The target is a CHY-type domain-containing protein: MTNSPDRSGPSASGETRTTRPPEADSRFTVPLRGVDVDAETRCAHWHSAVDIVALRCGCCDAFYPCASCHEATVGRAFTPWPLARADEPAVLCGACRTLLTPGAYLASGDACPSCGAAFNPGCRAHRGLYFEAPEASGDRAVAAPGS

The starting binder is a nanobody: QVQLVETGGGLVQPGGSLRLSCTASGFTIRNYVSRWVRQAPGKGLEWLSGIKPNTDTATYADSVKGRFTISRDNAKNTLYLQMNSLQPDDTAVYFCAANEVRTFLGLIYVTSLVYWGQGTQVTVSS

Here is the predicted structure of the unmutated complex.
Amino acid sequence: MTNSPDRSGPSASGETRTTRPPEADSRFTVPLRGVDVDAETRCAHWHSAVDIVALRCGCCDAFYPCASCHEATVGRAFTPWPLARADEPAVLCGACRTLLTPGAYLASGDACPSCGAAFNPGCRAHRGLYFEAPEASGDRAVAAPGS
Amino acid sequence: QVQLVETGGGLVQPGGSLRLSCTASGFTIRNYVSRWVRQAPGKGLEWLSGIKPNTDTATYADSVKGRFTISRDNAKNTLYLQMNSLQPDDTAVYFCAANEVRTFLGLIYVTSLVYWGQGTQVTVSS
Repeated sequence: MTNSPDRSGPSASGETRTTRPPEADSRFTVPLRGVDVDAETRCAHWHSAVDIVALRCGCCDAFYPCASCHEATVGRAFTPWPLARADEPAVLCGACRTLLTPGAYLASGDACPSCGAAFNPGCRAHRGLYFEAPEASGDRAVAAPGS
Repeated sequence: QVQLVETGGGLVQPGGSLRLSCTASGFTIRNYVSRWVRQAPGKGLEWLSGIKPNTDTATYADSVKGRFTISRDNAKNTLYLQMNSLQPDDTAVYFCAANEVRTFLGLIYVTSLVYWGQGTQVTVSS
């Protein structure tokens, strides 16, 4: 457990969401936090059938279903996962609990390579919120035929 | 030298069956997350089925569940796709792919290192 969800809640901001950060969710074997998280990592902010990924934050080394979940629990913007650590797992598939590196996720074609569950293409489209990007290079993966 | 080679494609009538093979060279297929995908004319890649390295747990897309069966023969270093009850909509180039896995905190995670075959054509028509 590496999260330190300190003091966002005590500020008593009744007009904005002022909840205390929830504890890590015990259903998952990695540290995972968020708001109204279900068993497949949907959250209060993203609840569609394809909102089933959680992302590892570069600032707190825990997984969050979305950047808004991180802001709600930590009180600051999500830090993209650092390029220097791109060989580590940083994405969780909520459907099958398989962990993926950023490169494995980004090359997945919006489906889990392990279980085939569909991912929201919008999350990959907004990759700059979640992963530090090299300028034009990607992973060293061999491209899929036709991709 | 690392290679995946698909074989077993061809022309088949609706309702027919084919078995595709994907033989790996230069790496041990049982240690990878392995899958079949297809690309129909004018379409993107569609994930069909996958099999995990630590178990023989197989998963299937709804479009092929009950008709297609993935299996792996570790002695032959070969992945199979048994395709039954084929329909014209199954016409596509079929590819196998294998992603490297590593362990983190006792969990398997999939890296961006992936090998692809060159594909085998399956055509279902009368």

Numbering is sequential along each chain. The binder's CDR3 loop pairs with the target strand around Leu99, while binder residues Val33, Arg35, Trp47 and Thr59 meet the target's Pro113–Gly116 loop. All structures and effects on binding are computed, not measured. Each round makes swaps in the template, the best binder so far.

## Round 1

What happens with tryptophan in place of Val110 and glutamate in place of Thr111?

Computed binding goes down sharply. Val110 makes backbone hydrogen bonds with target Leu99 and Thr101, and Thr111 touches the latter. No reliable pose emerges, perhaps because bulk or charge disrupts this pairing.

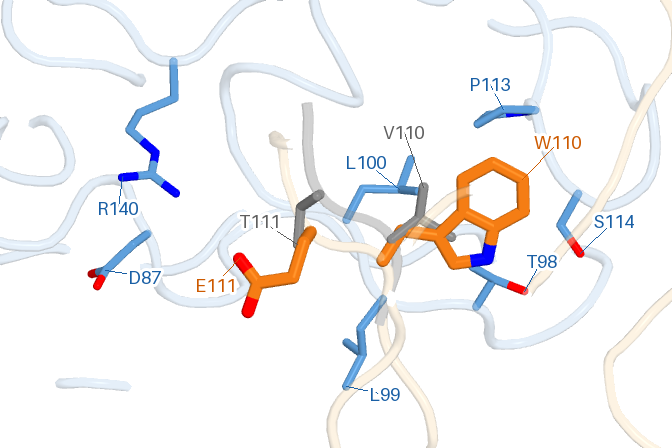
Swaps at 110 and 111 (old side chains gray, new orange) near target Leu99 and Leu100 (blue). Only one of the repeated predictions is pictured each time, with dashes for its possible hydrogen bonds; the text follows the consensus of the predictions, so the two can differ.

## Round 2

What about tyrosine in place of Thr111 and glutamine in place of Ser112?

These are expected to hurt badly. The small originals lie against target Thr101 and Gly103, respectively. Larger replacements may not fit, though no dependable pose confirms this.

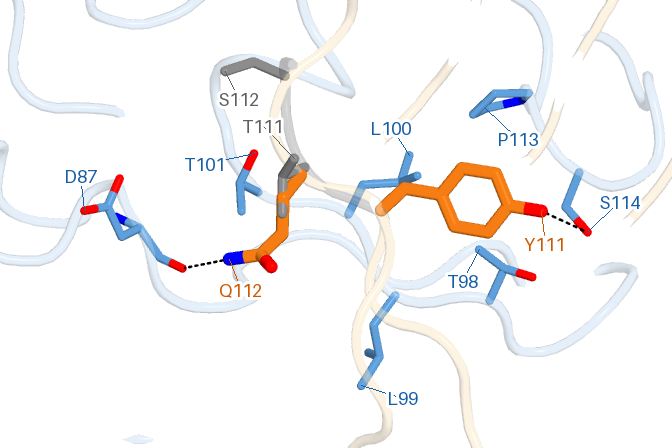
Swaps at 111 and 112 near target Thr101.

## Round 3

How do asparagine in place of Val33 and isoleucine in place of Val110 fare?

This better predicted binder becomes the template. Ile110 keeps the backbone pairing, and its extra carbon plausibly explains new packing against target Pro113 and Ser114. Asn33 still touches Ser114, whose backbone gains a hydrogen bond from binder Thr59. Either swap could contribute.

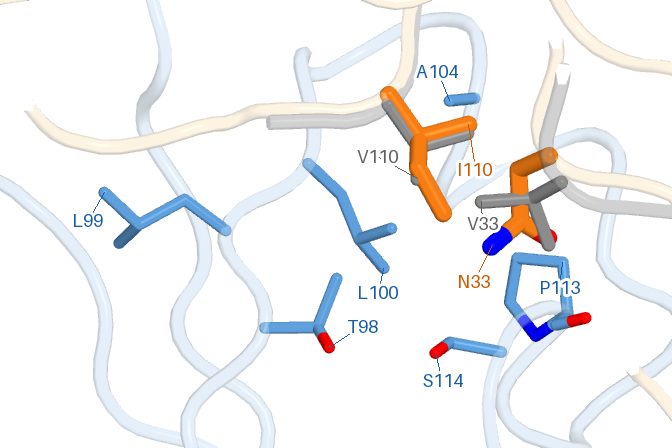
Swaps at 33 and 110 near target Pro113 and Ser114.

## Round 4

What follows from tryptophan in place of both Asn99 and Tyr109?

The pair is predicted to be strongly deleterious. Tyr109 hydrogen-bonds to target Asp87's backbone and rests against Pro89, while Asn99 grazes target Pro113. The variant cannot be placed reliably, possibly because its rings are too large.

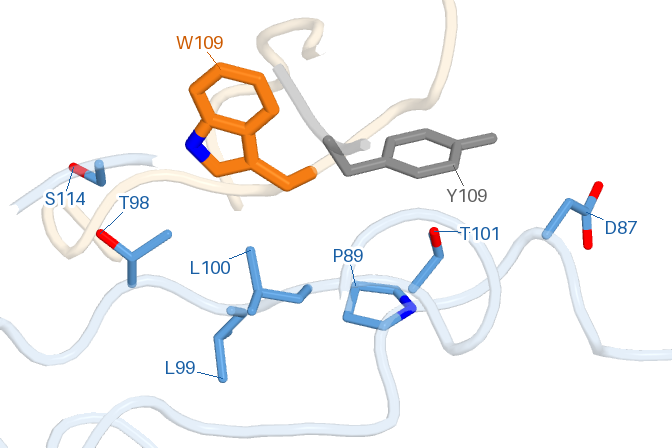
Tryptophan at 109 near target Asp87 and Pro89.

## Round 5

What about valine in place of Thr59 and aspartate in place of Tyr109?

Computed binding goes down, and the pose changes. Valine lacks threonine's hydroxyl and loses the hydrogen bond to target Ser114. Aspartate only brushes target Pro89, Leu99 and Leu100, a nonpolar surface probably ill suited to charge.

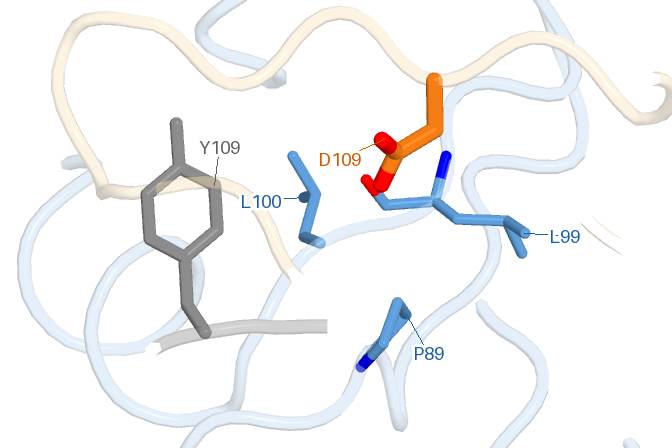
Aspartate at 109 near target Pro89 and Leu99, with the old binder overlaid on the new pose.

## Round 6

How do histidine in place of Arg102 and valine in place of Ile108 fare?

They are predicted to diminish binding greatly, leaving no credible pose. The originals only skim target Asp87 and Leu99, respectively, so contacts do not explain the loss.

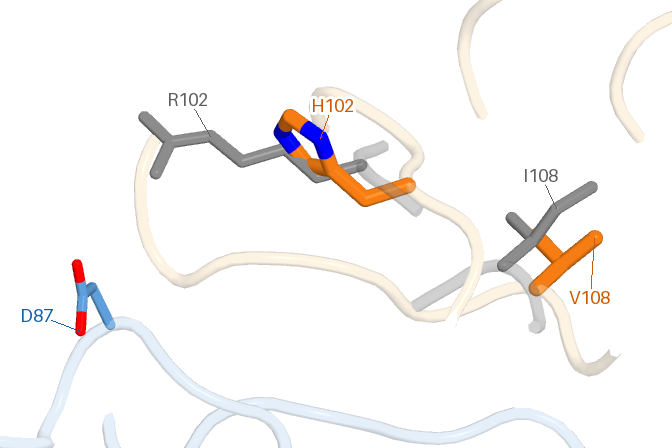
Swaps at 102 and 108, with target Asp87.

## Round 7

What happens with valine in place of Ile108 and serine in place of Tyr109?

This is a poorer predicted binder. The pose shifts, and neither new residue holds a steady contact. Serine keeps a hydroxyl but probably lacks the ring's reach and packing surface.

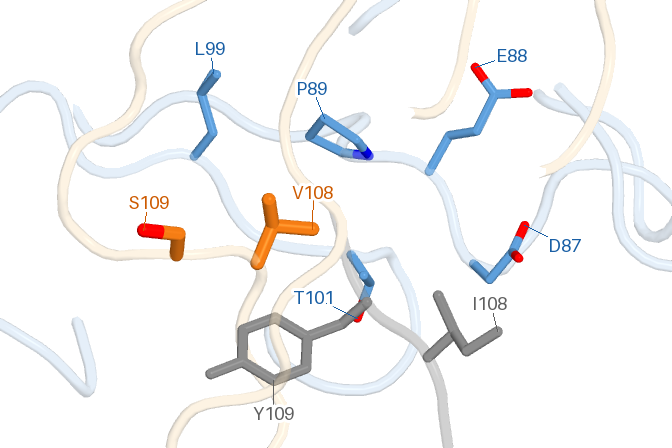
Swaps at 108 and 109, with target Asp87 and Leu99 and the old binder overlaid on the new pose.

## Round 8

What about phenylalanine in place of Thr111 and tryptophan in place of Ser112?

Computed binding drops steeply, with no trustworthy pose. As in round 2, space beside target Thr101 and Gly103 seems limited.

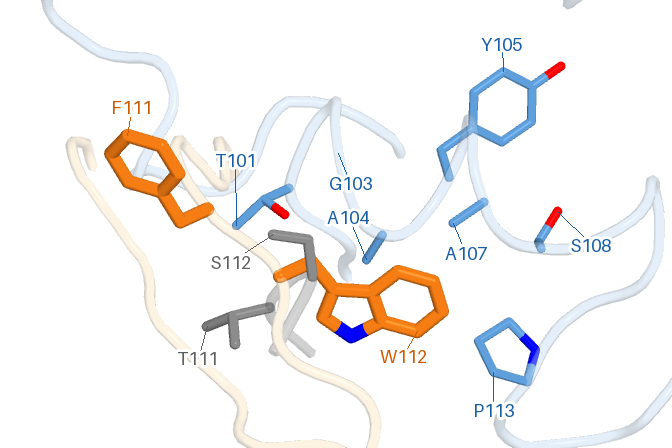
Swaps at 111 and 112 near target Thr101 and Gly103, overlaid on the earlier pose.

## Round 9

What follows from tryptophan in place of Phe104 and lysine in place of Leu113?

They are predicted to boost binding, and both enter the template. Phe104 touches target Pro89, whereas the broader indole also reaches Val30, Arg56 and Leu99. Binder position 113 makes no lasting contact either way, so tryptophan is the likelier, though unproven, cause.

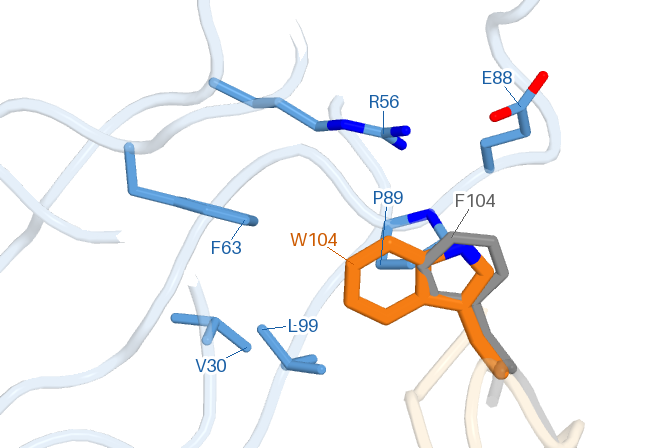
Tryptophan at 104 among target Val30, Arg56, Pro89 and Leu99.

## Round 10

How do phenylalanine in place of Trp104 and proline in place of Ser112 fare?

They make a much poorer predicted binder. Phenylalanine loses target Val30 and Leu99, while proline trades a backbone hydrogen bond to target Thr101 for packing. Either loss could matter.

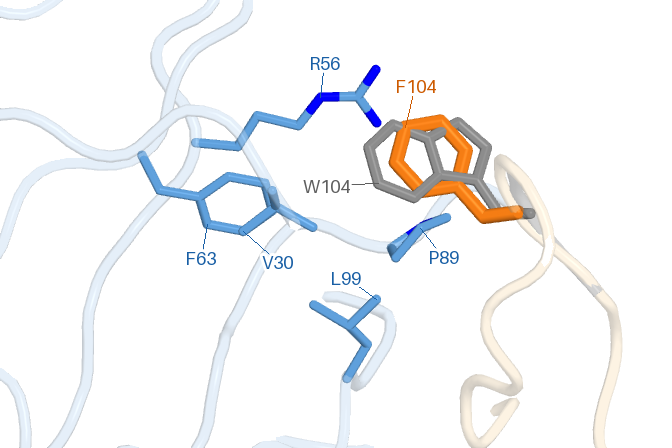
Phenylalanine at 104, with target Val30, Arg56 and Leu99.

## Round 11

What about tryptophan in place of Arg35 and serine in place of Tyr109?

These are expected to hurt severely. No convincing pose remains, perhaps because two supports change together: Arg35 against target Pro113, and Tyr109 against target Pro89, Leu99 and Thr101.

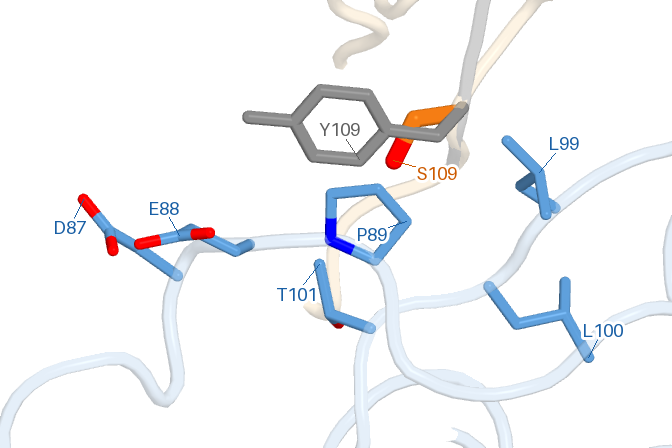
Serine at 109, with target Pro89, Leu99 and Thr101.

## Round 12

What happens with tyrosine in place of both Ile108 and Ile110?

Computed binding goes down. Tyr108 still only grazes target Leu99. Tyr110 keeps isoleucine's contacts and hydrogen-bonds to target Ser114, but binder Thr59 loses its bond there and binder Thr111 loses its packing. The ring may displace its neighbors.

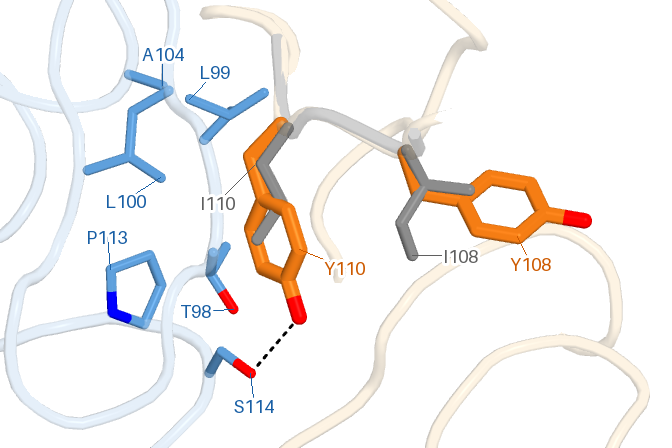
Tyrosines at 108 and 110 near target Leu99 and Ser114.

## Round 13

What follows from glycine in place of Asn33 and tyrosine in place of Trp104?

The pair is predicted to be highly deleterious. Tyrosine gives up tryptophan's packing and merely brushes target Glu88. Glycine loses asparagine's faint contacts, and binder Ile110 slips off target Ser114.

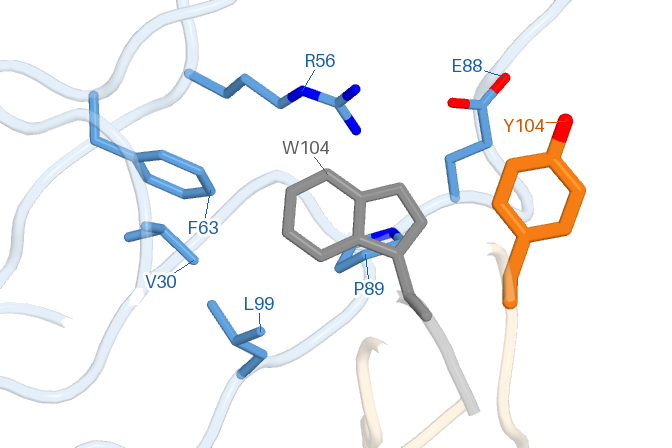
Tyrosine at 104, with target Glu88 and Pro89.

## Round 14

How do arginine in place of Leu105 and proline in place of Ser112 fare?

They are expected to help, and both join the template. Leu105 has no stable contact, but arginine forms a salt bridge with target Asp61, despite the target's positive Arg56 nearby. Proline lies against target Thr101, Gly103 and Ala104. Binder Asn33 gains a hydrogen bond to target Ser114, although binder Ile110 and Thr111 lose some packing. Proline's mixed results suggest that its accompanying swap matters.

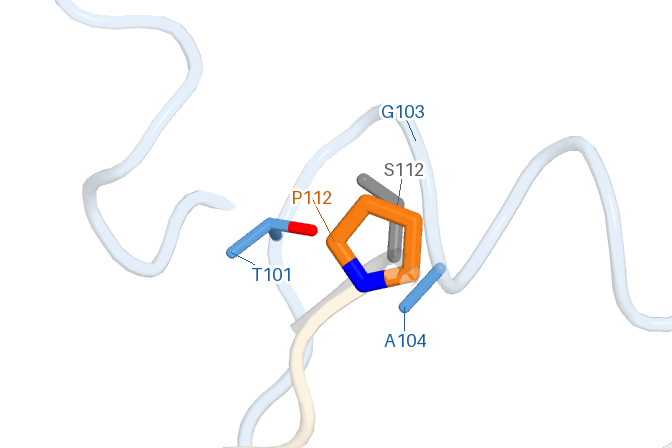
Proline at 112 beside target Thr101, Gly103 and Ala104.

## Round 15

What about tyrosine in place of Trp104 and leucine in place of Thr111?

They are predicted to diminish binding. Unlike in round 13, tyrosine keeps the packing and hydrogen-bonds to target Arg56, while position 111 stays peripheral. Binder Tyr109 loses its bond to target Asp87, but contacts form elsewhere, leaving the cause unclear.

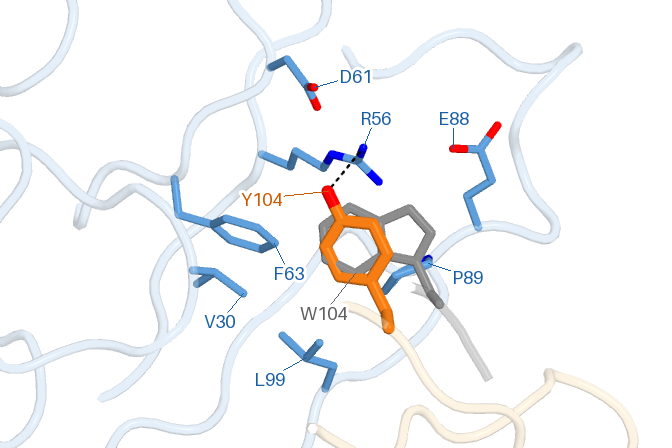
Tyrosine at 104 near target Arg56 and Pro89.

## Round 16

What happens with leucine in place of Arg105 and valine in place of Ile110?

Computed binding goes down sharply. The salt bridge to target Asp61 disappears. Valine preserves backbone pairing but touches target Leu100 instead of Thr98 and Pro113. Both reversals may contribute.

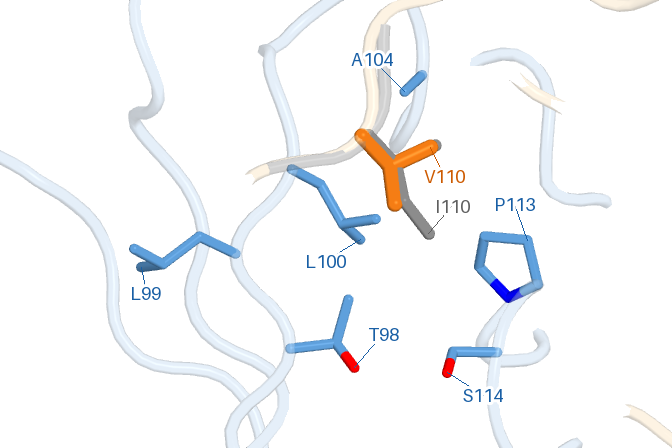
Valine at 110, with target Thr98, Leu100 and Pro113.

## What the target favors

The best design comes from round 14 and is a far better predicted binder than the start: QVQLVETGGGLVQPGGSLRLSCTASGFTIRNYNSRWVRQAPGKGLEWLSGIKPNTDTATYADSVKGRFTISRDNAKNTLYLQMNSLQPDDTAVYFCAANEVRTWRGLIYITPKVYWGQGTQVTVSS

It carries forward Asn33, Trp104, Arg105, Ile110, Pro112 and Lys113.

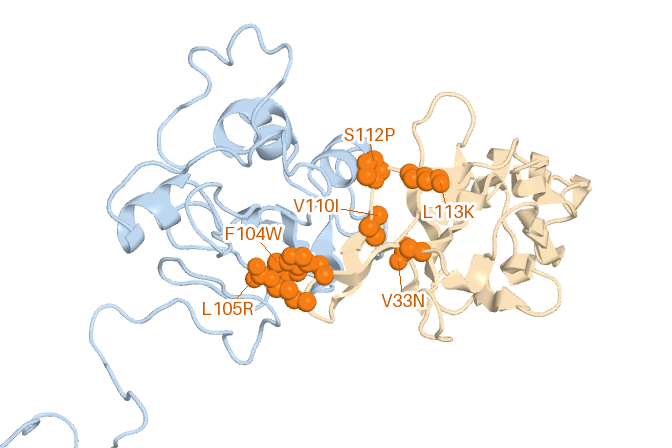
The final complex, with the target pale blue, the binder pale orange and changed side chains as orange spheres.

The predictions favor a CDR3 paired with the backbone of target Leu99 and Thr101, with medium-sized, nonpolar isoleucine at 110. Around it, they favor tyrosine at 109 and tryptophan at 104 to cover target Pro89 and Leu99, a positive side chain at 105 facing target Asp61, and compact residues at 111 and 112. Binder Asn33 and Thr59 supply hydrogen bonds to target Ser114, while binder Arg35 and Trp47 rest against the same loop.

They disfavor bulky replacements at 110–112, smaller rings at 104 and replacing Tyr109. Because all swaps come in pairs, each single-position preference remains an inference.